# Designing a minibinder against an MchS3 family protein

A phenylalanine on a loop is the most distinctive residue of this site, which also includes a strand bearing nonpolar and polar side chains. The target is an MchS3 family protein from Erwiniaceae, and the binder is a 69-residue miniprotein.

Target sequence: MKWKKIYLPGIIALTSLSVHAPPMNIEKKLASVEVFSMGFNGFIAKKMPEQLIYEEALENKNSDSIFKKVIENPDSTPESKAYAACGLWKKNLLNDINPDEILMKKMVTVLRGDILQRESLGSIIHSIKIHGCH

Starting design: DPGRERLNFLYDPDLSLEESVEAKLARLRERLGAEIPPAVRQLVRDAFRALPDYAAENGPDAAQRLSAQ

Folding the sequences together gives this model.
């Protein structure tokens, strides 16, 4: 039996009795992605699993809240925030967010076709605002 | 160009699958200056896994040209 207990000293005594994590929800799956890619990639023409996670989040009834929370959560990857910006753009909500300059300078691993590169989150958001996210 | 790299692959029949994958990942790390995400590492592995079947069907010269693109 493997019981994992997470404590904050002297603050959360009851958390030791939370016995089963629920299946990871779509917000947490999205928040942990490590590559930003849209479309088919490589010579084997594969859509990345990260895009499938994003598409599931986009179809969620709470998608607006999910994407806003991903952008606001400091533990979310820069790649997840690129996807969240994409989702908010599709909902006409991208102009409602105002990421700070530190966040905008974080580097995102991007896969475009067969080219792997690093781009700033600010550059990606700017491009989404101008060209959309397809 | 620094900070970017194509995923295309050089087929070398003298390398094992794992040797080919690790050599490409090392080059990607060098060019990007960052660790390569697991999903991209898997994409690279899948591509090298497919090349021997392609070479068997189309000849090693065809596979070499495809991997060099």
């Amino acid at each position: 039996m493997k019981w994992k207990k997470i404590y904050l000293p002297g603050i959360i005594a009851l958390t030791s009795l939370s016995v089963h994590a629920p299946p990871m929800n779509i917000e947490k799956k999205l928040a942990s992605v490590e590559v930003f890619s849209m479309g088919f990639n490589g010579f084997i023409a594969k859509k990345m699993p990260e895009q499938l996670i994003y598409e599931e989040a986009l179809e969620n009834k709470n998608s607006d809240s999910i994407f806003k929370k991903v952008i606001e959560n400091p533990d979310s990857t820069p790649e997840s925030k690129a996807y969240a910006a994409c989702g908010l753009w599709k909902k006409n909500l991208l102009n409602d967010i105002n990421p700070d300059e530190i966040l905008m300078k974080k580097m995102v691993t991007v896969l475009r076709g067969d080219i792997l590169q690093r781009e700033s989150l600010g550059s990606i958001i700017h491009s989404i605002k101008i060209h959309g996210c397809h | 160009d620094p900070g970017r790299e194509r995923l295309n692959f050089l087929y070398d029949p003298d390398l094992s699958l794992e040797e080919s994958v690790e050599a490409k990942l090392a080059r990607l790390r060098e060019r990007l200056g960052a660790e390569i995400p697991p999903a991209v590492r898997q994409l690279v592995r899948d591509a090298f896994r497919a090349l021997p079947d392609y070479a068997a069907e189309n000849g090693p010269d065809a596979a070499q040209r495809l991997s060099a693109q």

All structures and outcomes here come from computer modelling, and none has been confirmed by experiment.

At the start, binder G3, E5 and L7 form backbone hydrogen bonds with target R118, L116 and D114, respectively. The binder's helices meet target V35, F43, I44 and L116. Each round modifies the best design so far, and its changes carry forward only if the result ranks higher.

## Round 1

Binder R4, on the strand, lies against target I115 and Q117. What does R4Q do?

Prediction: The design ranks about the same. Glutamine touches the same residues, suggesting that these contacts do not need a positive charge.

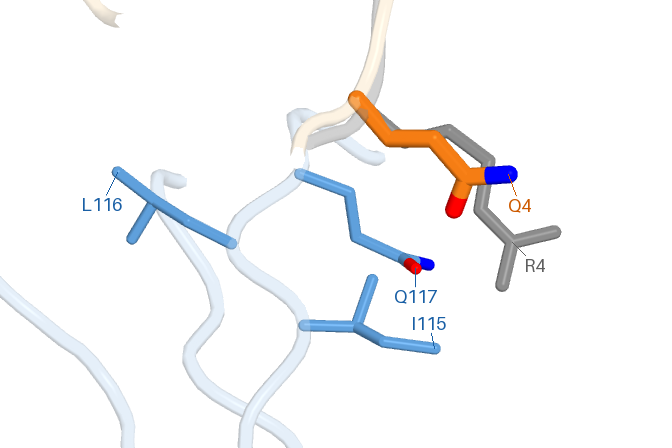
R4Q beside target I115, L116 and Q117, with the old side chain gray, the new one orange and target residues blue. Throughout, dashed lines are the polar contacts of just the one model drawn; the description keeps to bonds found in a majority of the models.

## Round 2

Binder V40, in the second helix, rests on target V35 and L116. How does the similarly sized V40T fare?

Prediction: It is predicted to bind worse. The model cannot place the variant reliably, but a hydroxyl probably suits these nonpolar neighbours less well than the methyl it replaces.

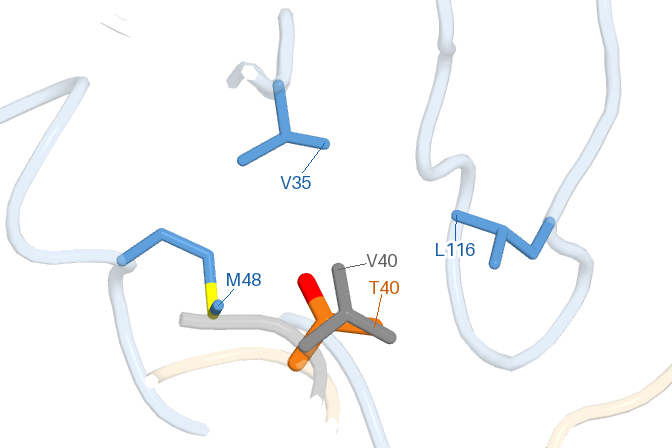
V40T with target V35, M48 and L116.

## Round 3

Binder L28, in the first helix, only grazes target L116. What follows from L28F?

Prediction: Predicted affinity is essentially unchanged. The ring packs against target L116, while binder I36 loses that contact. Binder L43 reaches target M48 and binder Y54 reaches target F43, yet the rearrangement brings no net benefit.

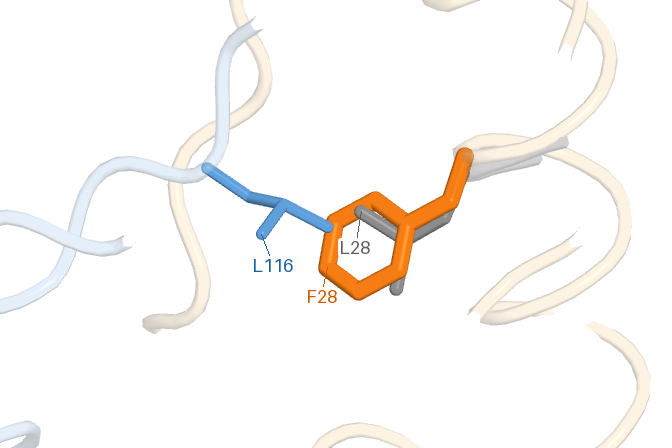
L28F beside target L116.

## Round 4

Binder P37, in the loop before the second helix, touches target E34 and T109. What is the effect of P37T?

Prediction: The variant ranks lower. Its pose is uncertain, so its contacts are unknown. Proline restricts the backbone and may hold this loop in a useful shape.

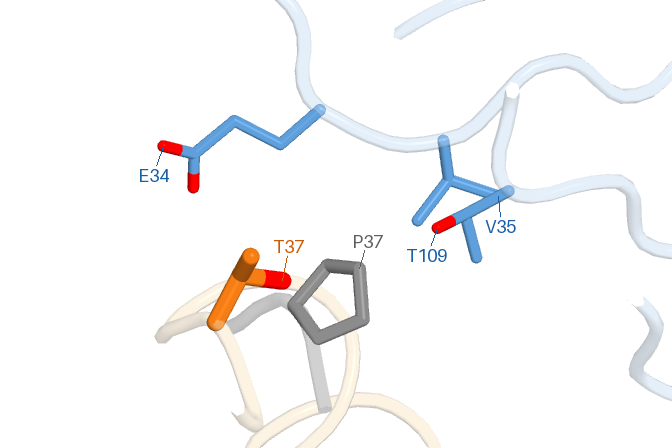
P37T near target E34, V35 and T109.

## Round 5

Binder A47, in the second helix, sits against target F43. How does A47S compare?

Prediction: Predicted affinity increases greatly, and this becomes the best design so far. Serine still touches target F43, now joined by binder F9 and Y54. Binder L43 gains target M48, while binder I36 loses target L116.

A small, polar side chain may let the surrounding aromatics settle around the target's ring. That explanation is incomplete, since most of these shifts also occur in round 3 without benefit, although the F9 contact does not.

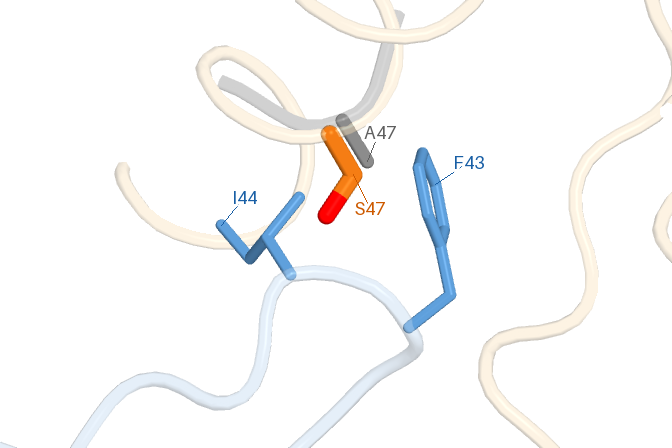
A47S with target F43 and I44.

## Round 6

With A47S in place, binder R4 still contacts target I115 and Q117. What happens with the shorter, branched R4V?

Prediction: The ranking holds steady. Valine keeps target Q117 but loses I115, and binder L32 picks up Q117. The side-chain contact with I115 appears dispensable.

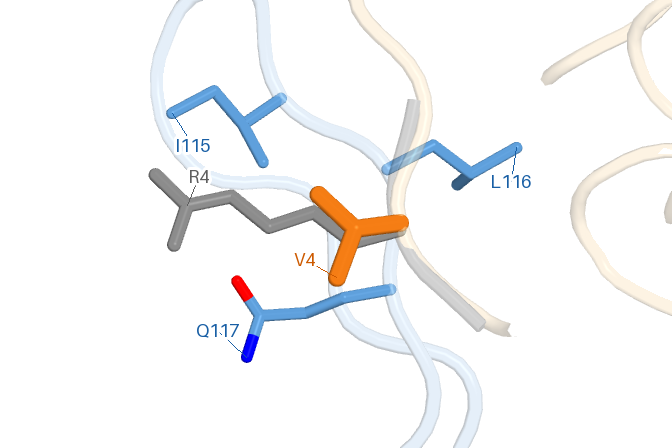
R4V beside target I115, L116 and Q117.

## Round 7

In the binder's loops, G3 shares a backbone hydrogen bond with target R118, and A34 now just brushes that residue. What does G3A/A34L do?

Prediction: The pair is expected to leave affinity about where it is. A3 keeps the backbone bond, and L34 packs against target R118 as binder L32 loses it. One leucine may simply be standing in for another.

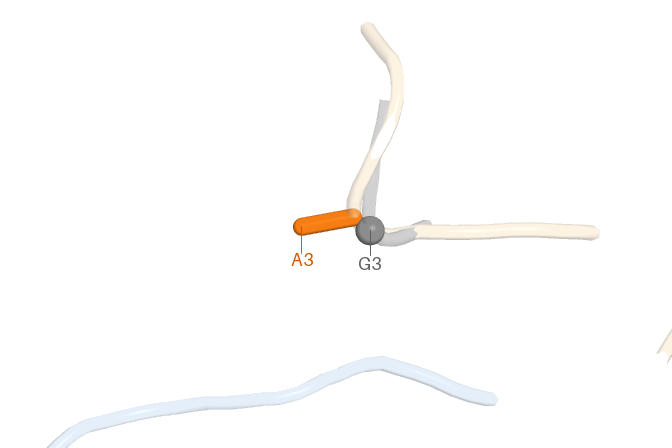
G3A, with no target residue close enough to draw.

## Round 8

Binder R4 touches target I115 and Q117, while binder L66, in the third helix, touches target F43. How does R4K/L66H fare?

Prediction: Predicted affinity decreases. Both new residues keep the old partners, so the contacts do not explain the loss. Given the tolerance at position 4, a polar histidine beside target F43 is the likelier cause, but neither change is tested alone.

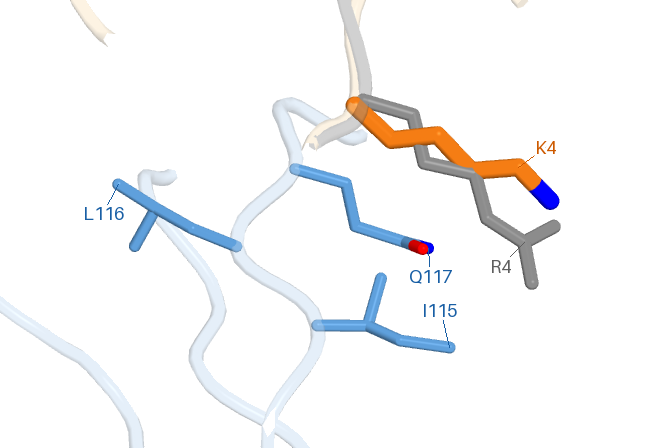
R4K with target I115, L116 and Q117.

## Round 9

Binder L51, in the second helix, also leans on target F43. What comes of L51F?

Prediction: The variant is predicted to bind about equally well. Phenylalanine maintains the contact, so an aromatic ring seems to offer nothing here beyond leucine's nonpolar surface.

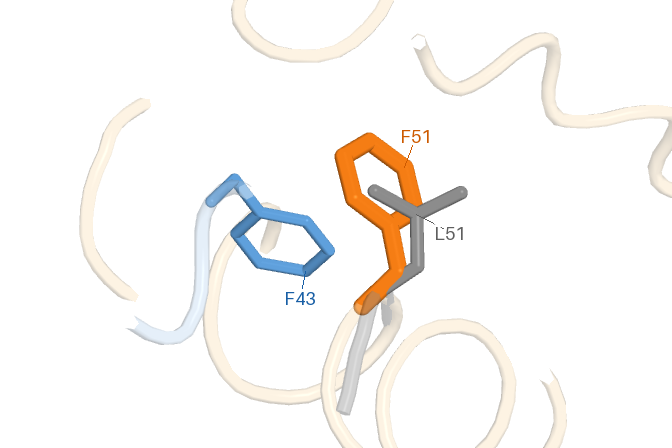
L51F beside target F43.

## Round 10

Binder P37 rests against target E34 and T109. What does the longer, polar P37Q do?

Prediction: This change is expected to reduce affinity. Glutamine keeps those partners, adds target V35 and forms a hydrogen bond with T109. The additions apparently fail to make up for losing proline's backbone constraint.

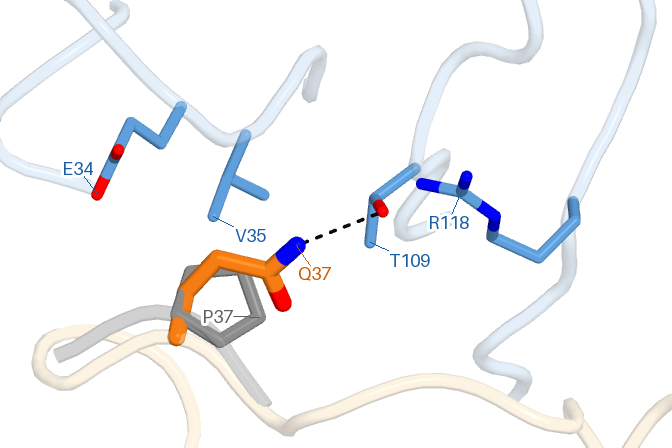
P37Q with target E34, V35, T109 and R118.

## Round 11

Binder V40 meets the nonpolar target residues V35 and L116. How does V40F compare?

Prediction: It ranks far lower. No dependable pose emerges, but the ring is plausibly too bulky. Together with V40T, this suggests that the position needs a side chain both compact and nonpolar.

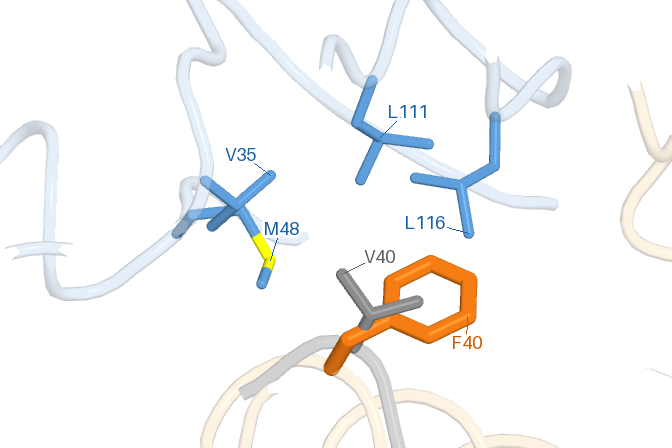
V40F among target V35, M48, L111 and L116.

## Round 12

Binder L32, in the first helix, contacts target L116 and R118. Binder L43, in the second, contacts target I44, K46 and M48. What follows from L32F/L43A?

Prediction: The design is predicted to bind far worse, and its placement on the target is unresolved. Crowding at binder position 32, lost packing at 43, or both could be responsible.

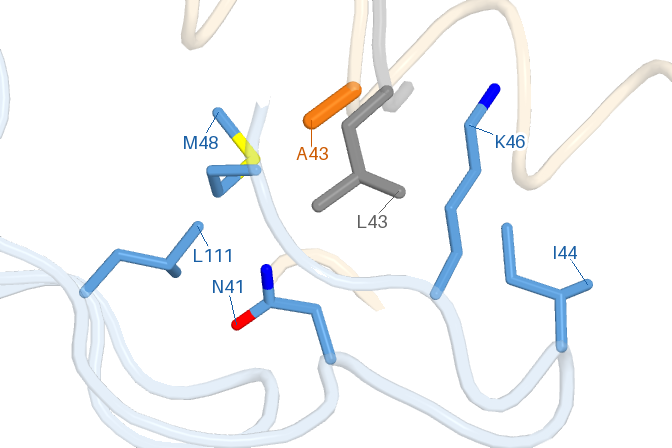
L43A with target N41, I44, K46, M48 and L111.

## Round 13

Binder E5, on the strand, pairs its backbone with that of target L116. What does the charge reversal E5R do?

Prediction: Predicted affinity hardly moves. Arginine keeps the hydrogen bond, probably because it involves no side-chain atoms. Elsewhere, binder L32 gains target Q117, and binder G3 loses its bond to target R118.

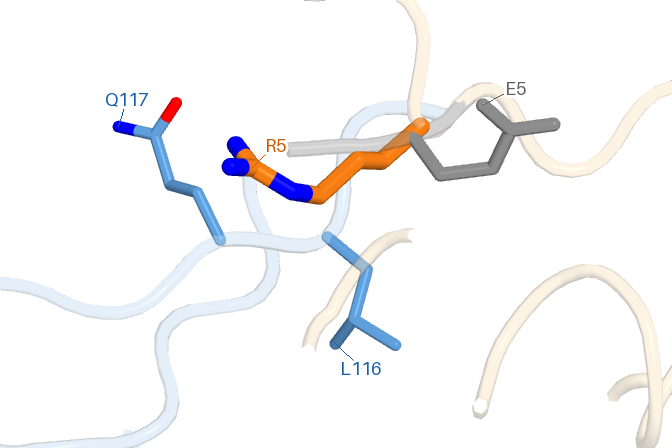
E5R beside target L116 and Q117.

## Round 14

Binder R4 lays its side chain across target I115 and Q117. What happens when R4G removes it?

Prediction: The two designs rank about level. Glycine only skims target I115, L116 and Q117. Binder G3 loses its bond to target R118, while binder L28 gains target L116. The side chain at position 4 seems to contribute little.

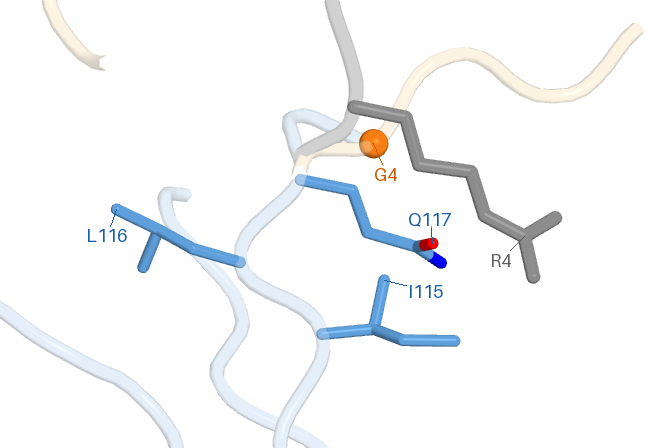
R4G with target I115, L116 and Q117.

## Round 15

Binder P37 still touches target E34 and T109. How does P37T fare now that the design carries A47S?

Prediction: It again ranks lower. Threonine contacts target E34 and V35 but loses T109. Because glutamine keeps T109 and also falls short, the missing proline ring is the more consistent explanation.

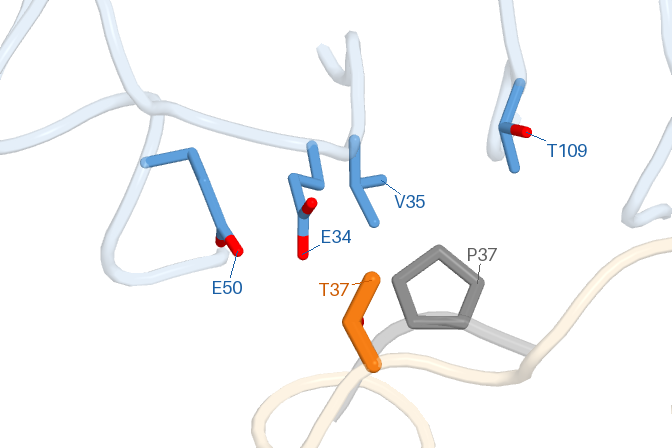
P37T near target E34, V35, E50 and T109.

## Round 16

In the second helix, binder P38 lightly touches target E34, and binder D46 forms a salt bridge with target K46. What is the effect of P38E/D46Y?

Prediction: Together they are expected to reduce affinity. E38 has no lasting target contact, and Y46 trades the salt bridge for packing against target I44. The cost could come from the lost charge pair, or from replacing proline with an acid near target E34.

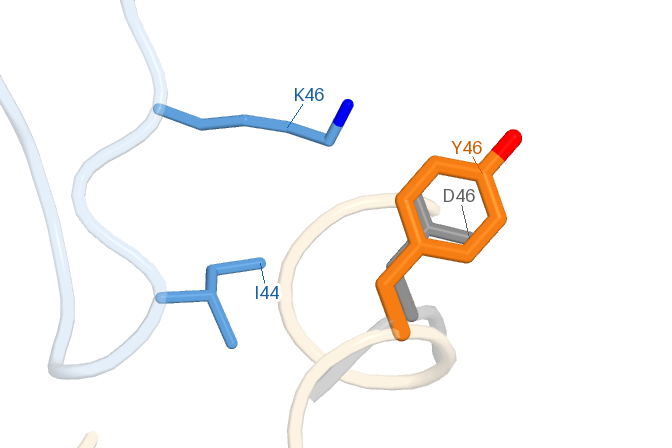
D46Y beside target I44 and K46.

## Round 17

Binder P2, in a loop, makes no consistent target contact, while binder L43 lies against target I44, K46 and M48. What does P2K/L43F do?

Prediction: The variant is predicted to bind better, and both changes enter the best design so far. K2 finds no steady partner. Binder F43 keeps leucine's contacts and extends to target N41 and L111. Binder L7 shifts from target L111 to L116, which binder L28 also engages.

The larger ring plausibly fills the space between the target's loop and strand more completely, though its contribution cannot be separated from that of P2K.

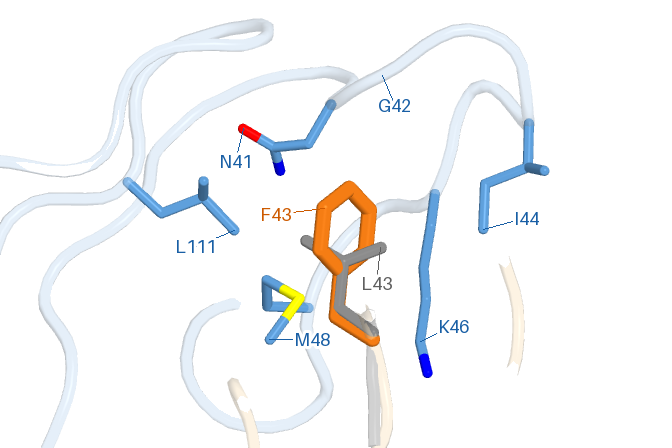
L43F, with the old binder overlaid on the new pose, among target N41, G42, I44, K46, M48 and L111.

## Round 18

Binder D46 pairs its charge with target K46. How does the longer D46E compare?

Prediction: There is no appreciable difference in rank, so aspartate stays. Glutamate preserves the salt bridge and also packs against the lysine, whose flexibility probably accommodates either length.

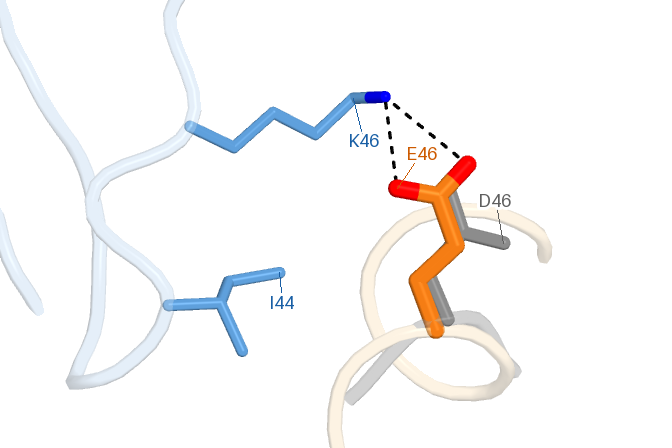
D46E with target I44 and K46.

## The resulting design

The best design overall carries P2K/L43F/A47S. It ranks far higher than the start, and its interface is predicted with confidence.

Final sequence: DKGRERLNFLYDPDLSLEESVEAKLARLRERLGAEIPPAVRQFVRDSFRALPDYAAENGPDAAQRLSAQ

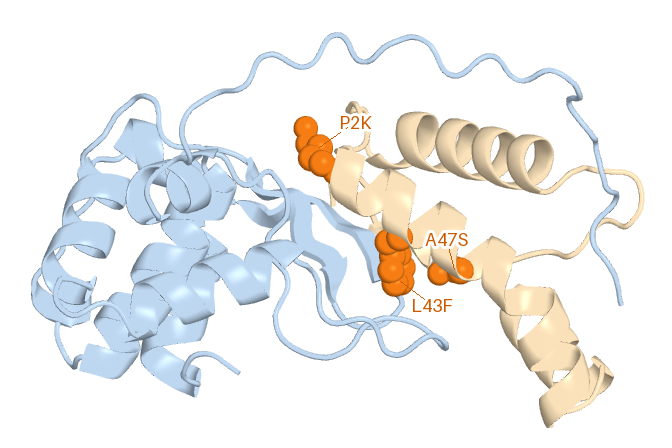
The final complex, with the target pale blue, the binder pale orange and side chains that differ from the start as orange spheres.

## What this target wants from a binder

The predictions favor a binder strand that pairs through its backbone with target D114, L116 and R118, leaving considerable freedom in the side chains at binder positions 4 and 5. Target L116 is covered by binder L7, L28, L32 and V40. Position 40 does best with compact, nonpolar valine, and position 37 with proline.

Around target F43, the favored arrangement is a small serine at binder position 47, accompanied by F9, A50, L51, Y54 and L66. Binder position 43 appears to suit a large hydrophobic side chain reaching target I44, M48 and L111, although that evidence comes from paired changes. Salt bridges join binder R6 to target D114 and either acid at binder position 46 to target K46.

The predictions argue against threonine or a bulky ring at binder position 40, and against replacing P37, even for an added hydrogen bond. They also disfavor R4K/L66H, P38E/D46Y and especially L32F/L43A, without establishing which member of each pair is responsible.